Student: A phenylalanine sits in a target loop, beside a lysine and near a proline. The protein is an O-methyltransferase from Bacillota, possibly just one domain, with this sequence: MITLDKLEDYALRHDIPIMQKEGITYLINELNKHQAHSVLEIGSAIGYSGMMMALNTKGLLVESIERDDLRYQQALDNIHKYHLTDRIHLIHADALEYDKRLLKFAPYDCLFIDGAKAQYRKFFEKYIDLLKEDGFVLADNLDFHGMIFDIEHIKNRNTRALVRKIKKFKDWIFNHDEYQAHYIELGDGLCLITRKDRK

The starting nanobody, numbered sequentially rather than by an antibody scheme, is: EVQLVESGGGLVQAGGSLRLSCAASGRTSSIVLMGWFRQAPGKERTFVARILASDGSTYYADSVKGRFTISRDNAKNTVYLQMNSLKPEDTAIYYCAALVLLSPNVWYEYWGQGTQVTVSS

Predicted starting complex, target first:
């Protein structure tokens, strides 16, 4: 597996949250198992996950949406530096406001949700119709550093409200009529979501 | 600039076959992928098939898997759509498209004029 050690060190030094190694390894393995050709990423940060996916999945095209001005520019610079400008289309937008008809790599094998945690259901509902029938969704950071397991004792009011929204998303997706969810006990918790089998 | 010219459309009976061609000209070295979309009367344009320029990887809409084959002539910047076991629901205008990287992070779609495919019962 090709690694981005310098970028990982940069993220650590600047307290930039990037996907944990176990999590990105799981995602890359799923992409290769599906022989994936395109992925939509919600939340680019500095480009780490998008570049890791492109470097480790032959022929994969990544479309990635980042709202934050600084993170967008850092991701753009990194994609250029690592010679991935023909593999990654980086979009500077709020994913909930973006006109999804402008997306260029649909339909997708994978929808990777790593943006604002409070909005995971909205991201899912907006973009799910661009996922191939045999495609998968991966949502990251569902354990929220363990806080999901004892919400009532979280002291910070804003943190407690955010963790409640994460729990609500988990409850909702695990009870979904059309999709099945599988919890992956790696990193900070992953959720693999696929269309339910018909008999 | 990239220009796309489709050919090969026509009228065919159900169960029959047809081969579409799309020739690309101009700045073709910047093409990242080529593909086919179709638009039935009164409906939105939908994806059919695509092929990546880099390694020839292909992808198909579920509705055409196993019946349609996209391929590429390496020397001519031409893609083909071989359509077998045609059904009346395949009736549509078929558009060729090319996705082009014009400069870093500047992506543009070029479209052909469309070619009519009509499948009779």
């Amino acid at each position: 597996m090709i690694t981005l050690d310098k970028l990982e060190d940069y993220a650590l030094r600047h307290d930039i949250p990037i996907m944990q190694k176990e999590g990105i390894t799981y995602l890359i393995n799923e992409l290769n198992k599906h022989q994936a050709h395109s992925v939509l990423e919600i939340g680019s940060a500095i480009g780490y996950s998008g570049m890791m996916m492109a470097l480790n999945t032959k022929g994969l095209l990544v479309e990635s949406i980042e709202r934050d001005d600084l993170r967008y520019q850092q991701a753009l610079d990194n994609i250029h530096k690592y010679h991935l400008t023909d593999r990654i289309h980086l979009i500077h937008a709020d994913a909930l406001e973006y006109d999804k008809r402008l997306l260029k790599f649909a339909p997708y094998d994978c929808l990777f949700i790593d943006g604002a945690k409070a909005q995971y259901r909205k991201f899912f509902e907006k973009y799910i119709d661009l996922l191939k029938e045999d495609g998968f969704v991966l949502a990251d950071n569902l354990d929220f550093h363990g806080m999901i397991f004892d919400i009532e004792h979280i002291k910070n009011r804003n943190t407690r409200a955010l963790v409640r929204k994460i729990k609500k998303f988990k409850d909702w997706i695990f009870n979904h009529d059309e999709y099945q969810a599988h919890y992956i006990e790696l990193g900070d918790g992953l959720c693999l979501i696929t269309r339910k089998d018909r008999k | 600039e990239v220009q796309l010219v489709e050919s090969g459309g026509g009228l065919v009976q159900a169960g029959g076959s047809l081969r579409l061609s799309c020739a690309a000209s101009g700045r073709t070295s910047s093409i990242v992928l080529m593909g086919w979309f179709r638009q039935a009367p009164g409906k939105e344009r939908t994806f059919v098939a695509r092929i990546l320029a880099s390694d020839g990887s292909t992808y198909y809409a579920d509705s055409v898997k196993g019946r349609f084959t996209i391929s590429r002539d390496n020397a001519k910047n031409t893609v083909y759509l071989q359509m077998n076991s045609l059904k009346p629901e395949d009736t549509a205008i078929y558009y060729c498209a090319a996705l082009v990287l014009l400069s870093p992070n500047v992506w543009y779609e070029y479209w052909g004029q469309g070619t009519q495919v009509t499948v009779s019962s």

How are its variants judged?

Tutor: Every structure is predicted, and each binding outcome is computed from its interface, not measured. Each trial is compared with the parent sequence, the best design so far. That phenylalanine, the target's Phe105, starts out touching the binder's Arg50, Leu99 and Trp107.

Student: What happens with Arg50 to Leu, Leu52 to Lys and Glu109 to Lys in the binder?

Tutor: Predicted affinity decreases sharply, and no reliable pose emerges. In the parent, Arg50 in CDR2 hydrogen-bonds to the target's Ser38 and Phe105 backbone, Glu109 in CDR3 forms a salt bridge with target Lys104, and Leu52 has no steady partner. Losing those bonds or reversing that charge could each be responsible.

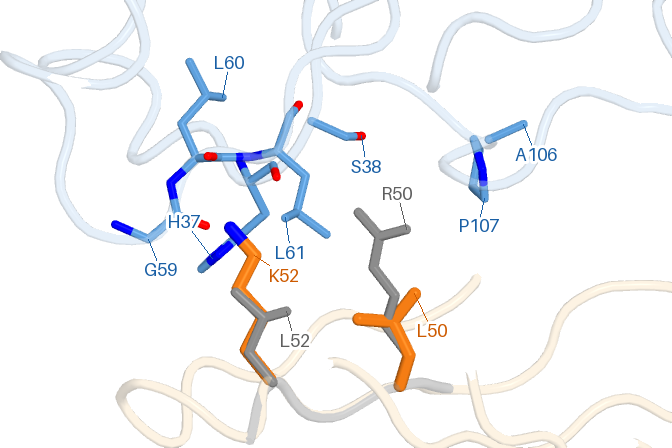
Arg50 to Leu and Leu52 to Lys are overlaid on the parent's pose near target His37, Ser38 and Pro107, with old side chains gray, new ones orange and target residues blue. Throughout, dashed lines are the polar contacts of just the one model drawn; the description keeps to bonds found in a majority of the models.

Student: And Leu33 to Val, in CDR1?

Tutor: Computed binding is essentially unchanged, so the parent stays. Either side chain only grazes the target's Leu61, which may be why trimming it matters little.

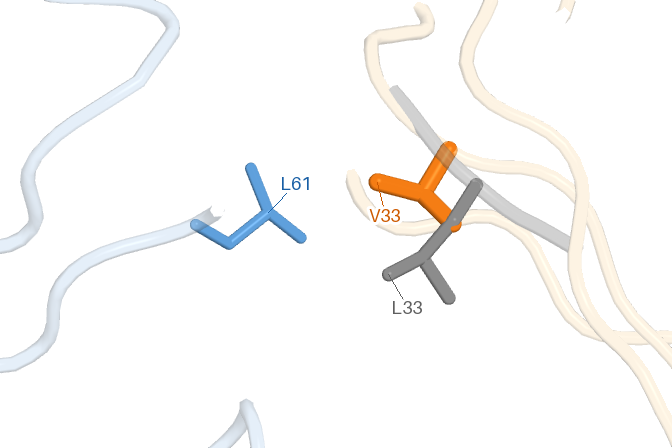
Leu33 to Val is shown with target Leu61.

Student: How about Asn105 to Met with Glu109 to Asp, in CDR3?

Tutor: The pair ties with the parent in silico and is not kept. Methionine gives up asparagine's hydrogen bond to the target's Leu90 backbone but spreads from Leu76 across Thr85, Ile88, His89 and Leu90. Aspartate preserves the salt bridge to target Lys104. Extra packing may offset the lost bond.

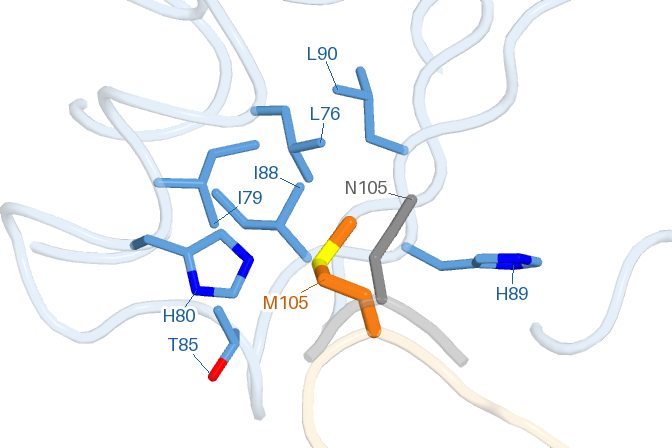
Asn105 to Met is shown among target Leu76, Thr85, Ile88, His89 and Leu90.

Student: What do Leu52 to Met, Tyr59 to Trp and Trp107 to Leu do?

Tutor: Together they are expected to hurt. In CDR2, Met52 reaches the target's Leu61, and Trp59 lies against its Pro107 and Lys132 as tyrosine does. In CDR3, Leu107 retains target His89 and Lys104 but loses Asp86 and Phe105. Removing the broad ring is a plausible cause, though it isn't isolated.

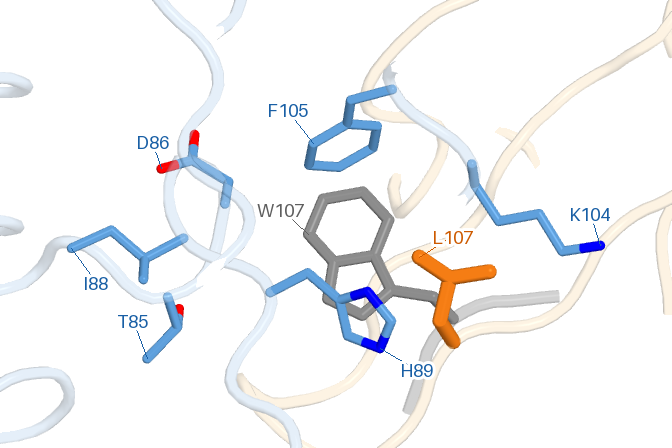
Trp107 to Leu is shown with target Asp86, His89, Lys104 and Phe105.

Student: What about Leu52 to Met with Ser57 to Tyr?

Tutor: Predicted affinity increases greatly, and both mutations enter the parent sequence. Met52 again gains the target's Leu61. Tyr57, also in CDR2, meets the same target His37 as serine, but an aromatic ring offers a histidine much more surface. This trial cannot divide the credit.

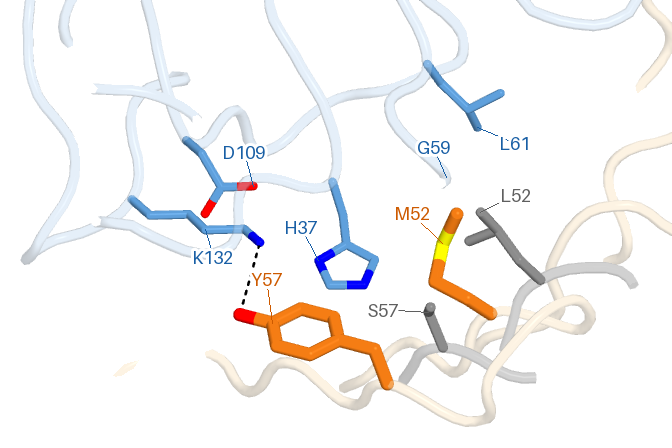
Ser57 to Tyr and Leu52 to Met are shown near target His37 and Leu61.

Student: Then Arg50 to Leu, Tyr59 to Phe and Leu99 to Ile?

Tutor: The variant underperforms badly in silico, with no trustworthy pose. In the parent, Arg50 hydrogen-bonds to the target backbone at Phe105, Ala106 and Pro107, and Tyr59 to that of Glu133. Neither replacement side chain can make such bonds. The change at 99 also reshapes a CDR3 residue resting on target Lys104 and Phe105.

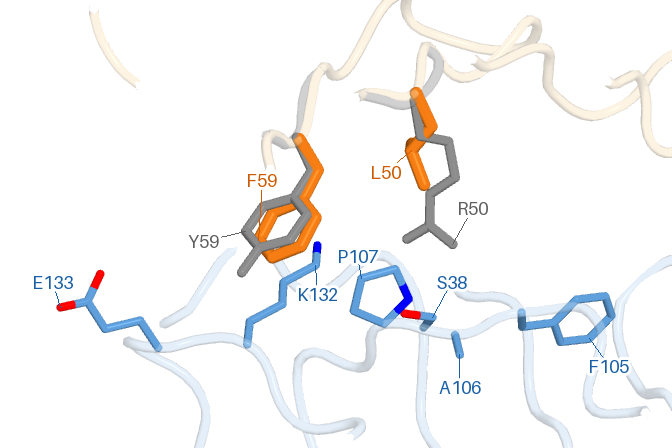
Arg50 to Leu and Tyr59 to Phe are overlaid on the parent's pose beside target Phe105, Pro107, Lys132 and Glu133.

Student: How do Leu33 to Val, Leu99 to Val and Tyr108 to Glu fare?

Tutor: Computed binding goes up, and all are carried forward. Val33 still just brushes the target's Leu61, and Val99 keeps its Lys104 and Phe105. Glu108 in CDR3 lightly touches that lysine, where tyrosine has no steady contact, and binder Arg50 regains its bond to target Ser38. An acid near the lysine may help, but no mutation can be singled out.

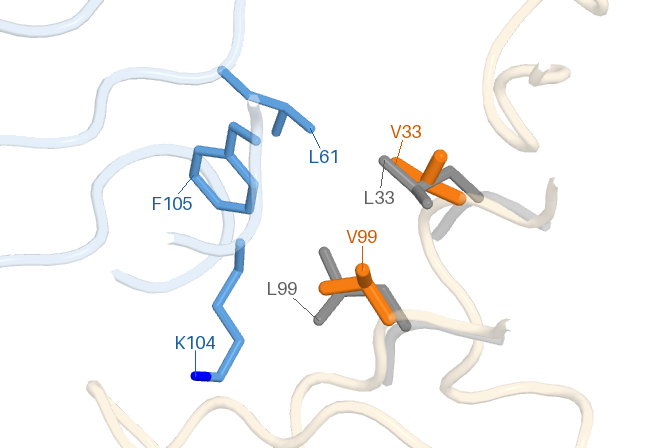
Leu99 to Val and Leu33 to Val are shown with target Leu61, Lys104 and Phe105.

Student: And Val32 to Leu with Leu101 to Asn?

Tutor: They are predicted to destabilize the complex severely. In CDR1, valine's packing against the target's Leu61 gives way to glancing contacts. In CDR3, Asn101 stays on target Asp86 and adds a hydrogen bond to the Thr85 backbone. That bond apparently cannot compensate for a poorer fit at one or both positions.

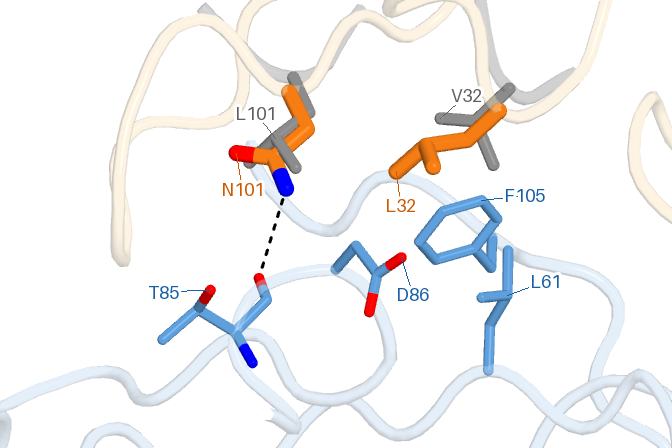
Leu101 to Asn and Val32 to Leu are shown with target Leu61, Thr85, Asp86 and Phe105.

Student: What does Arg50 to Leu do alone?

Tutor: Computed binding goes down steeply, and the pose again becomes uncertain. Leucine cannot replace arginine's hydrogen bonds to the target's Ser38 and the backbone from Phe105 to Pro107. Those bonds seem to outweigh any repulsion from nearby target Lys132. This mutation could by itself account for both earlier losses that include it.

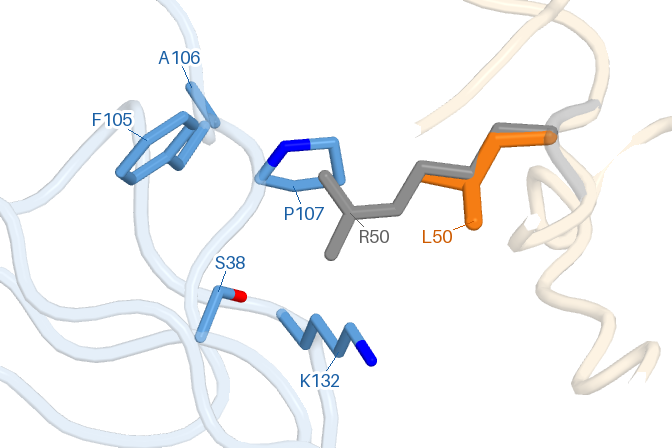
Arg50 to Leu is overlaid on the parent's pose with target Ser38, Phe105, Ala106, Pro107 and Lys132.

Student: And Leu101 to Gly?

Tutor: Predicted affinity decreases. Leucine rests against the target's Asp86, while glycine has no lasting contact. Other contacts shift too, with binder Val99 leaving target Phe105 and binder Asn105 losing its bond to target Leu90. The leucine may help hold CDR3 in place.

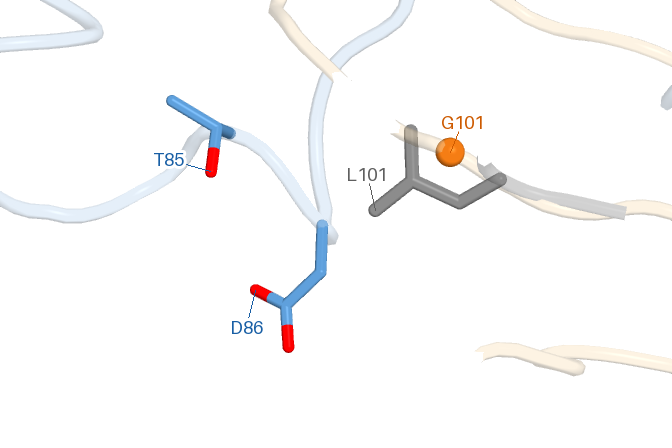
Leu101 to Gly is shown beside target Thr85 and Asp86.

Student: What comes of Val99 to Leu with Trp107 to Phe?

Tutor: This is expected to hurt a great deal. Both positions keep the target's Phe105 but lose its Lys104, although Phe107 still touches Asp86 and His89. Framework Phe47 also leaves target Pro107. A smaller ring may cover this patch less well, but the return to leucine could contribute.

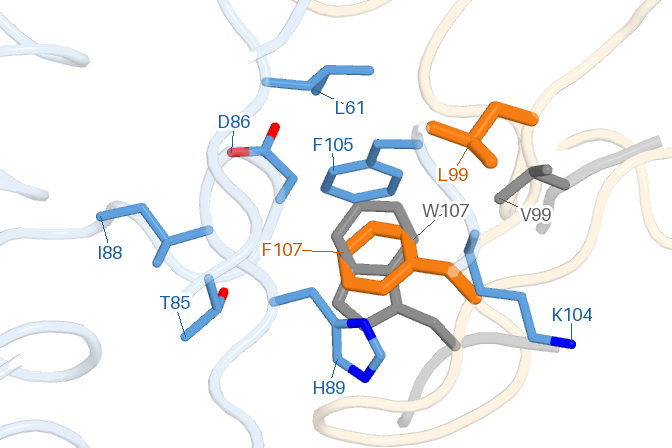
Trp107 to Phe and Val99 to Leu are shown with target Asp86, His89, Lys104 and Phe105.

Student: How about Ala53 to Val, in CDR2?

Tutor: It outperforms the parent in silico and is adopted. Neither residue steadily touches the target, and neighboring Met52 loses target Leu61, so the contacts don't explain the gain.

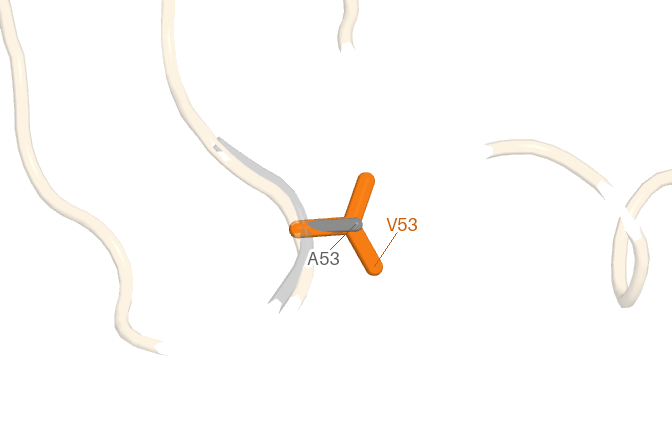
Ala53 to Val is shown with no target residue close enough to draw.

Student: What about Met52 to Ile with Tyr57 to Ser?

Tutor: Computed binding goes down a long way. Both positions touch the target's His37 before and after. Serine offers far less surface, and branched isoleucine is less adaptable than methionine, so either might weaken the packing.

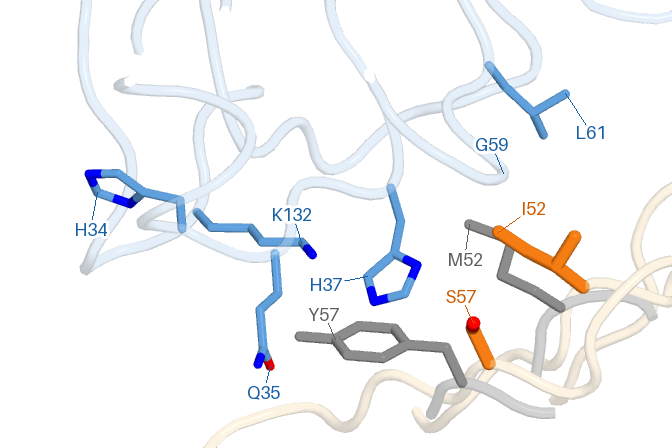
Tyr57 to Ser and Met52 to Ile are shown near target His34, Gln35, His37 and Leu61.

Student: And Leu101 to Tyr?

Tutor: It is predicted to destabilize the complex strongly. Tyrosine keeps the target's Asp86 and adds packing and a hydrogen bond at Thr85, so lost contacts are not the explanation. Taken with asparagine and glycine, this suggests the spot suits a medium-sized nonpolar side chain.

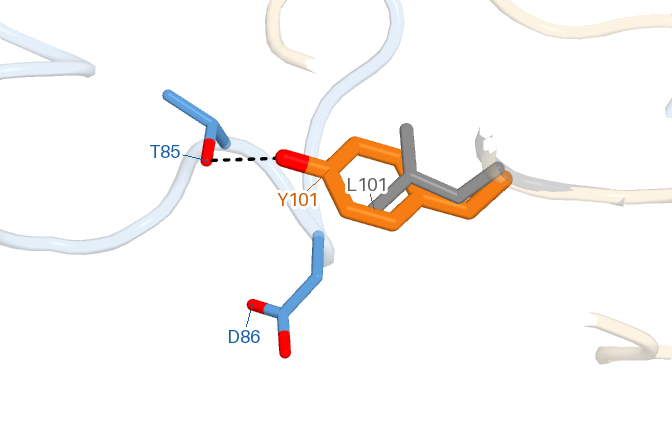
Leu101 to Tyr is shown with target Thr85 and Asp86.

Student: What does Tyr57 to Ser do alone?

Tutor: Predicted affinity decreases sharply, even though serine still touches the target's His37. This isolates the tyrosine's contribution, probably the broad face it presents to the histidine, and suggests it drives much of the earlier gain alongside Met52.

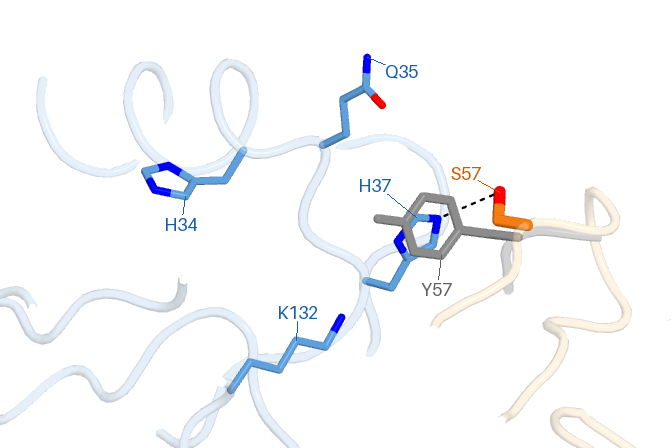
Tyr57 to Ser is shown with target His34, Gln35, His37 and Lys132.

Student: And Tyr57 to Ser with Pro104 to Asp?

Tutor: The pair underperforms heavily in silico and yields no dependable pose. Besides removing the ring from the target's His37, it replaces a rigid CDR3 proline, which lies against target His80 and Thr85, with a charged residue. Serine alone is already costly, so aspartate's share is uncertain.

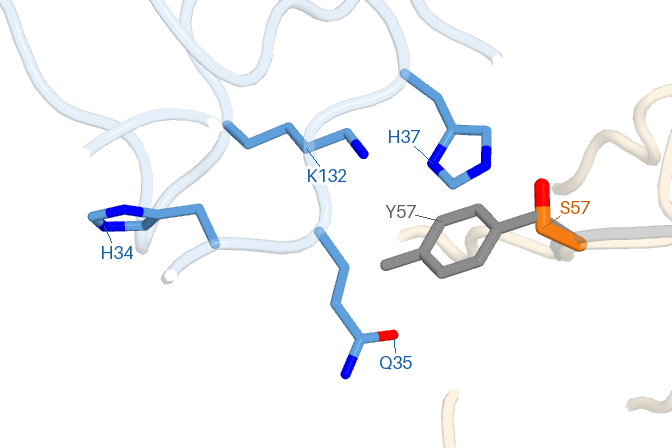
Tyr57 to Ser is overlaid on the parent's pose near target His34, Gln35, His37 and Lys132.

Student: Which design comes out best overall?

Tutor: The one carrying Leu33 to Val, Leu52 to Met, Ala53 to Val, Ser57 to Tyr, Leu99 to Val and Tyr108 to Glu. It far outperforms the start in silico, with a confidently predicted interface. Its sequence is: EVQLVESGGGLVQAGGSLRLSCAASGRTSSIVVMGWFRQAPGKERTFVARIMVSDGYTYYADSVKGRFTISRDNAKNTVYLQMNSLKPEDTAIYYCAAVVLLSPNVWEEYWGQGTQVTVSS

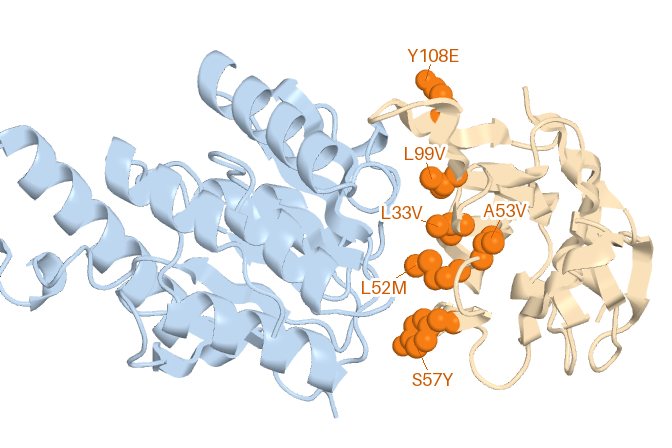
The final complex is shown with the target pale blue, the binder pale orange and side chains that differ from the start as orange spheres.

Student: So what does this target want from a binder?

Tutor: The predictions most clearly favor arginine at binder position 50, hydrogen-bonding to the target's Ser38 and the backbone from Phe105 to Pro107, tyrosine at 57 against target His37, and leucine at 101 against target Asp86.

With less certainty, since these change only in combinations, they favor tryptophan at 107 across the target's Asp86, His89 and Phe105, valine at 99 against its Lys104 and Phe105, and acidic residues near that lysine. Valine at 53 is favored for unclear reasons, while positions 33 and 105 appear to tolerate the substitutions tried.

The predictions argue against leucine at 50, shrinking the rings at 57 or 107, and either removing the side chain at 101 or trading it for a polar or bulky one to gain a hydrogen bond.